# Fitting a nanobody to a cold shock domain

A lone tryptophan sits on a strand of our target, a cold shock domain-containing protein, beside a cluster of phenylalanines and loops rich in charged residues. What does a nanobody need to fit this surface?

The target sequence: MSNIIHGLVKWFDGNRGFGFITPNDGSKEVFVHYSEIKNTHYQVLYEGQEVSYTPFQGMKGNTATNVVVLNS

The starting nanobody: QVQLVESGGGLVQPGGSLRLSCAASGFTDDIFFMAWFRQAPGKEREGVSWLFLGDDRTTYVDSVKDRFTISRHNANNTVYLQMNMLKPEDTAIYYCAAFILTGTSTRPTIYDYWGQGTQVTVSS

Folding the sequences together gives this model.
């Protein structure tokens, strides 16, 4: 069972479809591609949004999967 | 010198197929992902398809899903875009792009490299 991590969107480039998340646990920033965003209408993130995600341990760095925007 | 060279564009009838190729050379760092973007006249450049080289994961913009397939040749740094069931709305200049993730000891960042583009025209 993969762990779920919370973080804040650092930035997201809507035109190119990717960005980075700052994990709440202080670990290194994680790459996010728009295709992993599960619960927004336009699959776009905005700076400062709180998200949850499952980290993917790639050989080239951490990426976020199953990214869910946490409202309210 | 880093270079991306697209080929395979052309004129095709609606419903037809084309296969685009992108040959990448001169990269000293491992490429994180490669992608195809397109720009239609009067529109902003938009992403079409992505291939993540670490795990071969692929994704597509909804408008081309089930019609386009991104793939790569394991023997070299060539990425393909197979475009089937082409529509007039697919008419655009198609660009190959390569993205490198750095910052293993610092903040992560992405550097991008772009080809010159190849024209695809779908006309009845």
């Amino acid at each position: 069972m993969s762990n779920i991590i919370h973080g804040l969107v650092k930035w997201f480039d809507g035109n190119r479809g990717f960005g980075f998340i700052t994990p709440n646990d202080g670990s290194k920033e994680v790459f996010v591609h728009y295709s992993e965003i599960k619960n927004t209408h336009y699959q776009v993130l905005y700076e400062g949004q709180e998200v949850s995600y499952t980290p993917f341990q790639g050989m080239k760095g951490n990426t976020a999967t199953n990214v869910v925007v946490l409202n309210s | 010198q880093v270079q991306l060279v697209e080929s395979g564009g052309g004129l095709v009838q609606p419903g037809g197929s084309l296969r685009l190729s992108c040959a990448a050379s001169g990269f000293t760092d491992d490429i994180f992902f490669m992608a195809w973007f397109r720009q239609a006249p009067g529109k902003e450049r938009e992403g079409v398809s992505w291939l993540f080289l670490g795990d071969d994961r692929t994704t597509y913009v909804d408008s081309v899903k089930d019609r386009f397939t991104i793939s790569r040749h394991n023997a070299n740094n060539t990425v393909y875009l197979q475009m089937n069931m082409l529509k007039p709305e697919d008419t655009a200049i198609y660009y190959c792009a390569a993205f490198i993730l750095t910052g293993t000891s610092t903040r992560p960042t992405i550097y991008d490299y772009w080809g010159q583009g190849t024209q695809v025209t779908v006309s009845s």

Every structure and binding effect here is computed rather than measured. Mutations are always in the nanobody, each set applied to the best design so far. Numbering runs sequentially along each chain, not by an antibody scheme.

## 1. F32L, D55E and F99L

What happens when leucines replace phenylalanines in the CDR1 and CDR3 binding loops, and a CDR2 aspartate lengthens to glutamate? The starting nanobody cannot be placed reliably on the target, so its contacts are unknown.

The design ranks worse. Its placement is also uncertain, leaving no contacts to explain why.

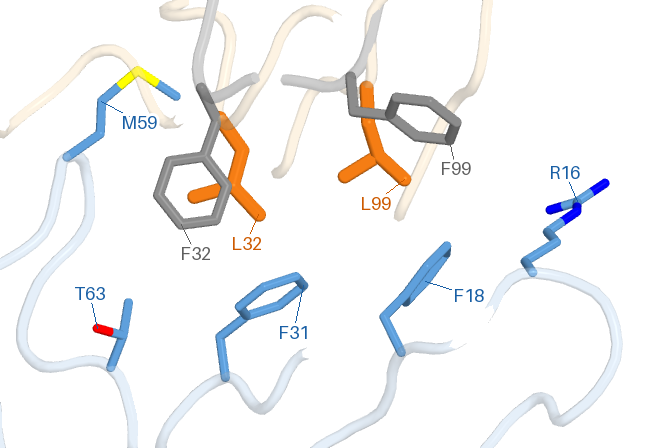
F32L and F99L, with old side chains in gray, new ones in orange, and target residues including F18 and F31 in blue. Here and below, any dashes link polar atoms that lie close in one sampled model; the text goes by what most predictions agree on, which may be fewer bonds.

## 2. F32K, T106S and R107Y

How does a lysine in CDR1 fare alongside a serine and a tyrosine in CDR3? The old residues again have no known partners.

Together the mutations are predicted to be deleterious. No dependable pose emerges, and their effects cannot be separated.

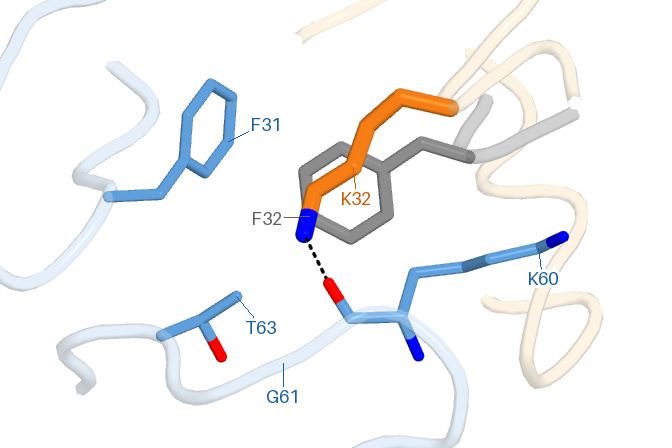
F32K with target F31, K60, G61 and T63.

## 3. I31T, R57I and L101P

What if CDR1 gains a polar threonine, CDR2 trades a charge for isoleucine, and CDR3 takes a proline?

This combination is predicted to diminish binding. Proline restricts a loop's backbone, but without a trustworthy structure the cause stays open.

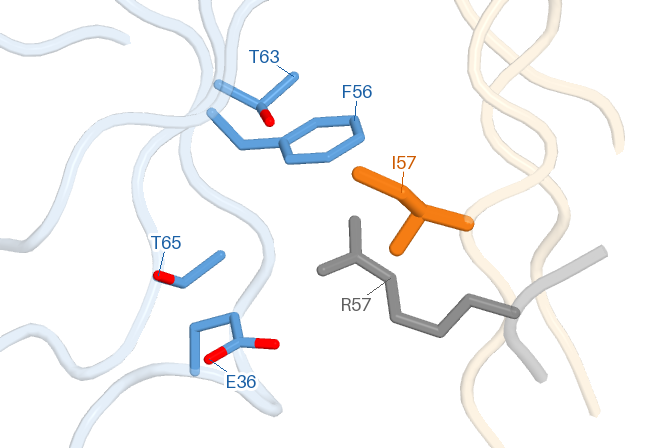
R57I with target E36, F56, T63 and T65.

## 4. F99I, R107K and D112M

How does CDR3 respond to losing a ring, exchanging arginine for lysine and replacing an acid with methionine?

The modelled interaction gets weaker. The binding mode remains unresolved and offers no explanation.

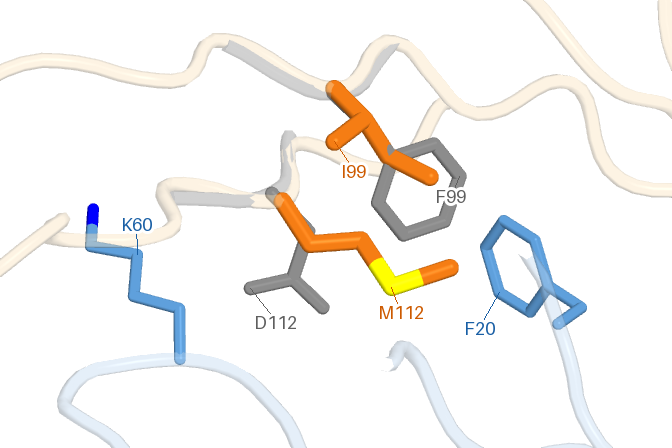
D112M and F99I with target F20 and K60, the old binder laid onto the new pose.

## 5. F32D

What does aspartate alone do in place of the CDR1 phenylalanine?

It ranks worse, still without a settled pose. Every design that removes binder F32 has fallen behind, and this single mutation suggests that a small acid is a poor substitute for the ring.

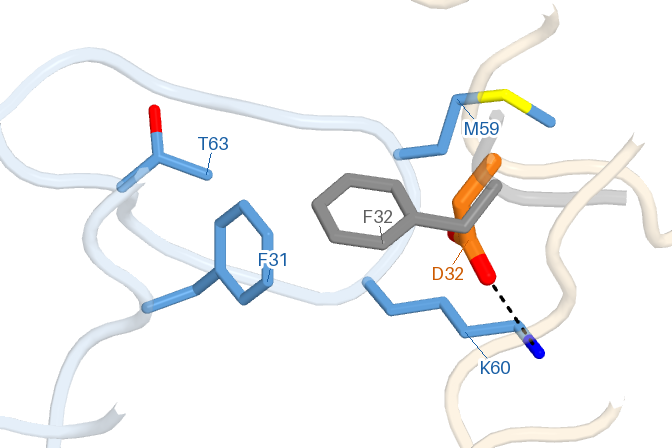
F32D with target F31, M59, K60 and T63.

## 6. P108L

Does it matter if a CDR3 proline, its contacts unknown, becomes a more flexible leucine?

The mutation is predicted to be neutral. Placement remains uncertain, and the starting sequence is still the best design so far.

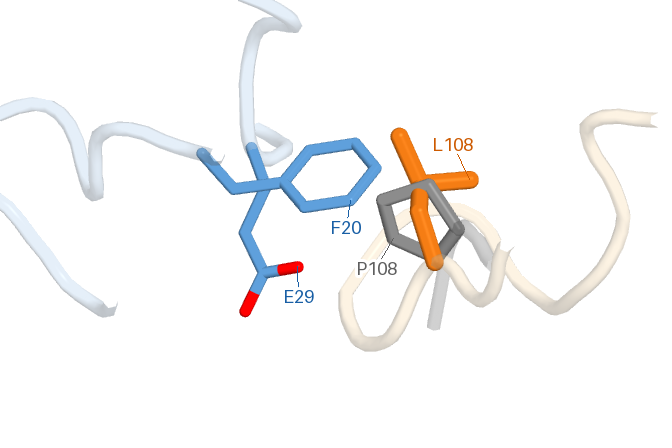
P108L with target F20 and E29.

## 7. T102V, R107K and D112E

What comes of three modest CDR3 mutations that preserve every charge? None of the old side chains has an established contact.

They are predicted to boost binding, and all three carry forward. The nanobody now has a credible pose: its E112 forms a salt bridge with target R16, its K107 rests against target E29, and its V102 makes no consistent contact. Glutamate's extra carbon may help it reach the arginine, though no mutation can take the credit alone.

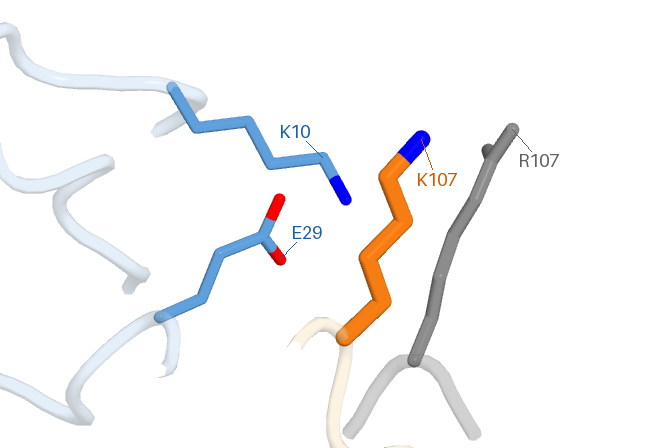
R107K with target K10 and E29.

## 8. W50Y and P108L

What if the CDR3 leucine returns, this time with a tyrosine in CDR2? Binder W50 hydrogen bonds to the backbone of target R16 and lies against target H33 and Y34. Binder P108 touches target F20 and E29.

The pair ranks better and is kept. Y50 preserves the tryptophan's contacts. L108 retains the proline's, reaches target K28 and V30, and makes a backbone hydrogen bond to target E29. Leucine has a backbone NH that proline lacks, which plausibly helps. Still, P108L alone is predicted to be neutral in the starting sequence, so the gain may depend on Y50 or the earlier mutations.

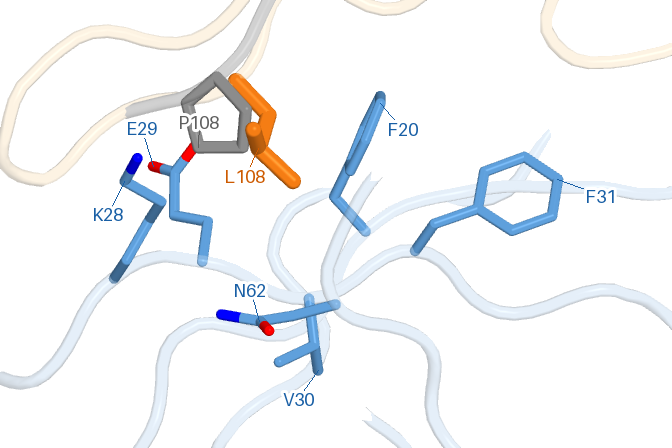
P108L with target residues including F20, K28, E29 and V30.

## 9. D30Q

Does the charge on binder D30 matter? This CDR1 residue lies against target K60 and forms a salt bridge with it.

The design ranks about the same and is not kept. Q30 touches target M59 and K60 without the salt bridge, while binder I110 loses contact with target F31. The charge pair may be worth little, or the new packing may offset the losses.

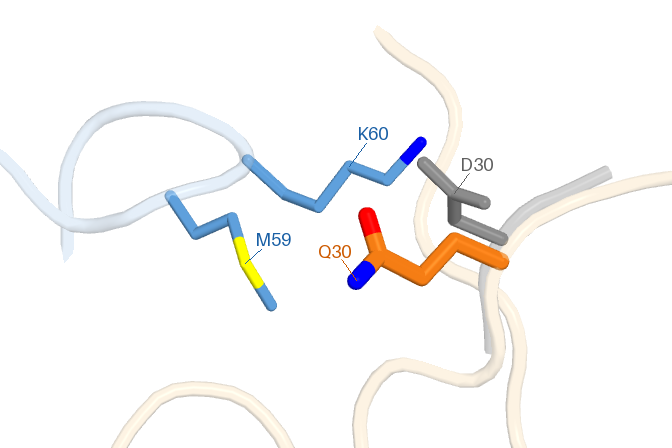
D30Q with target M59 and K60.

## 10. S105G

What happens when binder S105, which only grazes target K28 from CDR3, loses its side chain?

The modelled interaction gets stronger, making this the best design so far. G105 still only brushes K28, but contacts shift elsewhere. Binder T106 meets target S27, binder L108 trades target K28 for F31, and binder D29 gains a backbone hydrogen bond to target K60. Binder T104 loses its backbone bond to target K28. Glycine's flexibility may let the loop settle more comfortably.

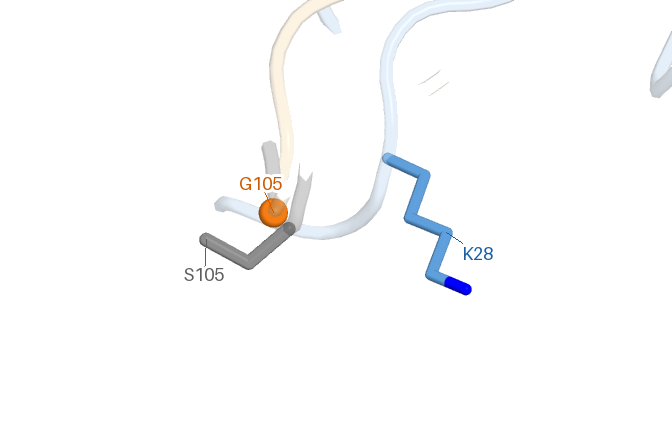
S105G with target K28.

## 11. Y50M, K107R and L108Y

What if CDR2 gives up a ring while CDR3 gains one and regains its arginine? Binder Y50 bonds to the target's R16 backbone and touches its H33 and Y34. Binder K107 sits near the similarly charged target K10, and binder L108 covers target F20, E29, V30 and F31.

This design is predicted to bind far worse. M50 keeps only target H33, R107 touches target E29, and Y108 exchanges target V30 and F31 for K28. The backbone bond between binder G47 and target N15 also disappears. A poorer fit at either 50 or 108 could be responsible.

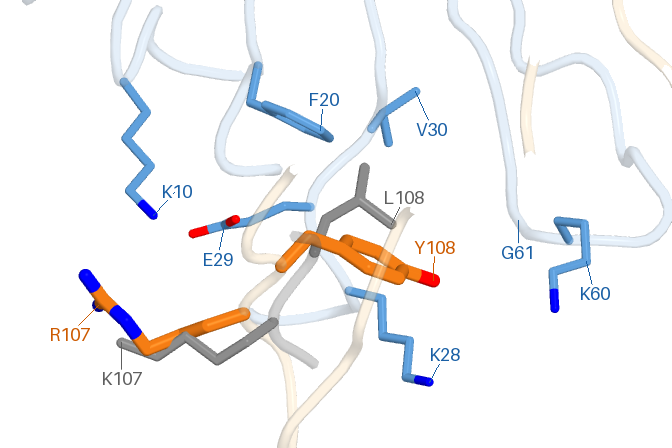
L108Y and K107R with target residues including K10, F20, K28 and E29.

## 12. Y50R and L108P

How does arginine at 50 fare with the original proline at 108? The outgoing tyrosine contacts target R16, H33 and Y34, while the leucine touches target F20 and bonds to E29.

The design ranks far worse and can no longer be placed reliably. Proline cannot donate a backbone hydrogen bond, and arginine puts a charge where a ring sat. Either could hurt.

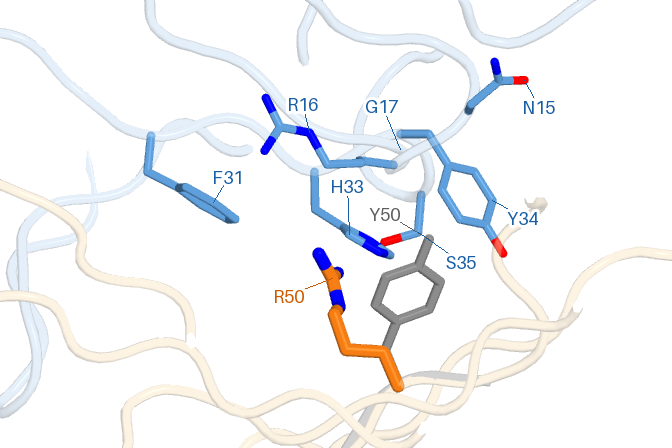
Y50R laid onto the earlier design's pose, with target residues including R16, H33 and Y34.

## 13. Y50K

What does lysine alone do in the tyrosine's spot beside target R16, H33 and Y34?

It is predicted to be strongly deleterious, and the pose becomes uncertain. This isolates position 50. Tryptophan and tyrosine both offer a flat ring and a hydrogen bond donor, whereas lysine lacks the ring and may be repelled by target R16.

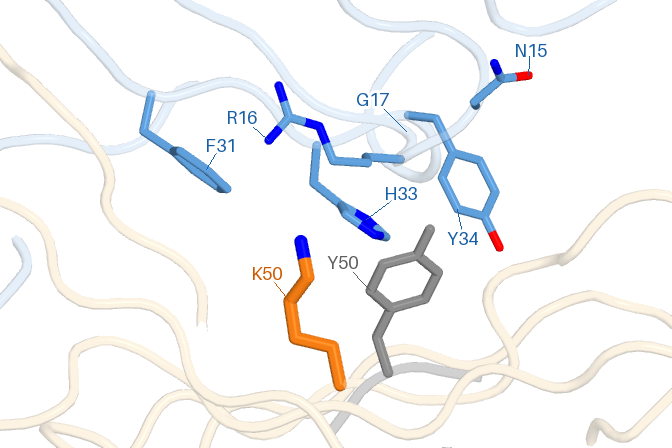
Y50K with target residues including R16, H33 and Y34.

## 14. I31F

Does a larger side chain matter at binder I31, a CDR1 residue that just skims target K60?

Predicted binding hardly changes, and isoleucine stays. The phenylalanine makes the same glancing contact, suggesting that this position lies at the margin of the interface.

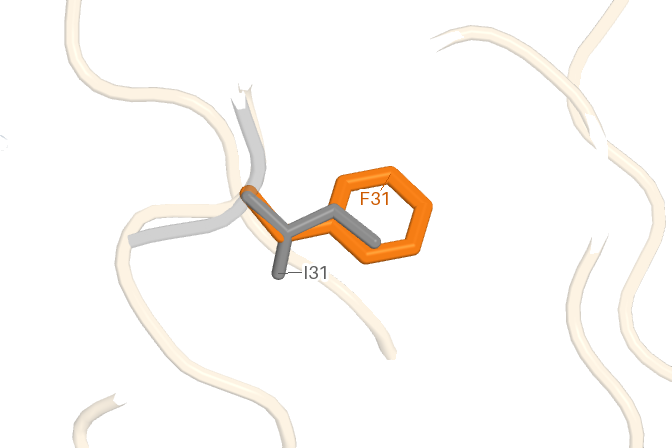
I31F, with no target residue close enough to draw.

## 15. Y50A, F99Y and L108I

What follows from trimming position 50, adding a hydroxyl at 99 and moving the branch at 108? Binder Y50 contacts target R16, H33 and Y34, binder F99 rests on target F18, and binder L108 spans target F20 and E29 through F31.

The modelled interaction gets much weaker. A50 scarcely reaches target H33, Y99 keeps target F18, and I108 trades target V30 and F31 for K28. New salt bridges from binder D30 and R57 to target K60 and E36, respectively, do not compensate. Losing the ring at 50 is a likely cause, though the other mutations may contribute.

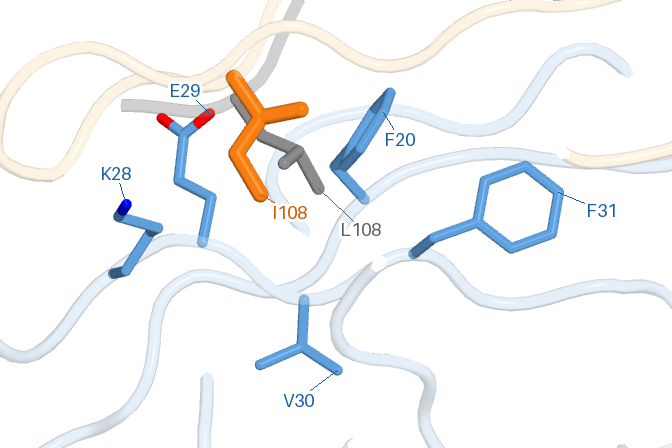
L108I with target F20, K28, E29, V30 and F31.

## 16. F52Y, R57K and L101S

How do two conservative CDR2 mutations combine with a serine in CDR3? Binder F52 lies against target F31 and H33, binder R57 hydrogen bonds to target S35, and binder L101 touches target F20 and F31.

They are predicted to diminish binding sharply, leaving no dependable pose. Serine probably covers the target's rings poorly, but its share of the loss is unknown.

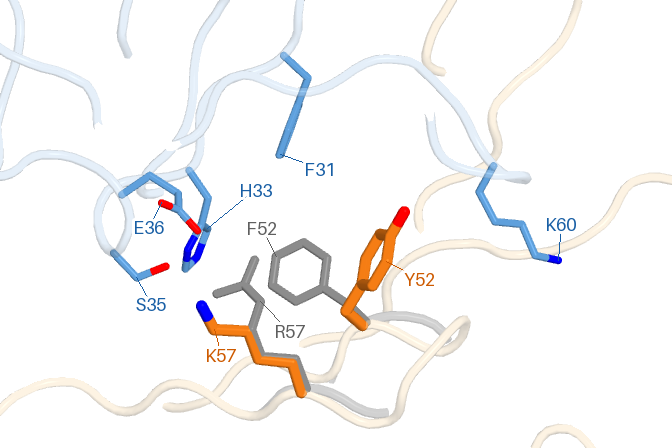
F52Y and R57K laid onto the earlier design's pose, with target residues including F31, H33 and S35.

## 17. F52Y

What does a hydroxyl alone do to the binder ring that sits against target F31 and H33?

The design ranks far worse. Y52 keeps target F31 but loses H33, and hydrogen bonds from binder G47, R57 and Y60 to target N15, S35 and Y34, respectively, vanish. The hydroxyl may not fit this snug spot, pushing the neighboring interface out of position.

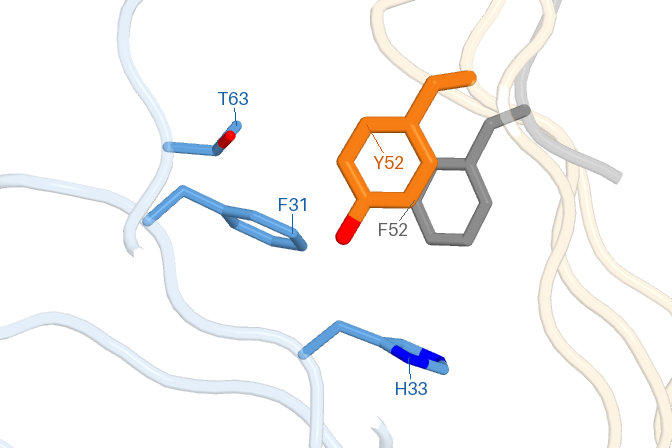
F52Y with target F31, H33 and T63.

## What this target wants

The best overall is design 10, carrying W50Y, T102V, S105G, R107K, P108L and D112E. It ranks far better than the start, and its predicted interface is moderately confident.

Its sequence: QVQLVESGGGLVQPGGSLRLSCAASGFTDDIFFMAWFRQAPGKEREGVSYLFLGDDRTTYVDSVKDRFTISRHNANNTVYLQMNMLKPEDTAIYYCAAFILVGTGTKLTIYEYWGQGTQVTVSS

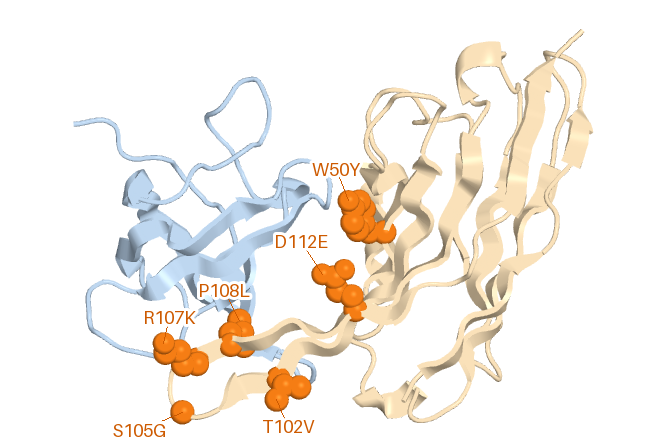
The final complex, with the target in pale blue, the binder in pale orange and side chains that differ from the start as orange spheres.

The predictions favor hydrophobic cover for the target's aromatic patch of W11, F18, F20 and F31, supplied by binder F32, F33, F99, L101, L108 and I110. Beside target H33, they favor phenylalanine at binder position 52 and a hydrogen bonding aromatic residue at 50, the two positions where single mutations cost the most.

Around that core, the favored binder has glutamate at 112 to pair with target R16, and a flexible glycine at 105 ahead of the backbone bonds from 106 and 108 to target E29. Support for E112 and L108 comes only from combined mutations. Binder positions 30 and 31 look more tolerant.

The predictions argue against small, flexible or positively charged replacements for the ring at 50, an acid at 32, and even one extra hydroxyl at 52.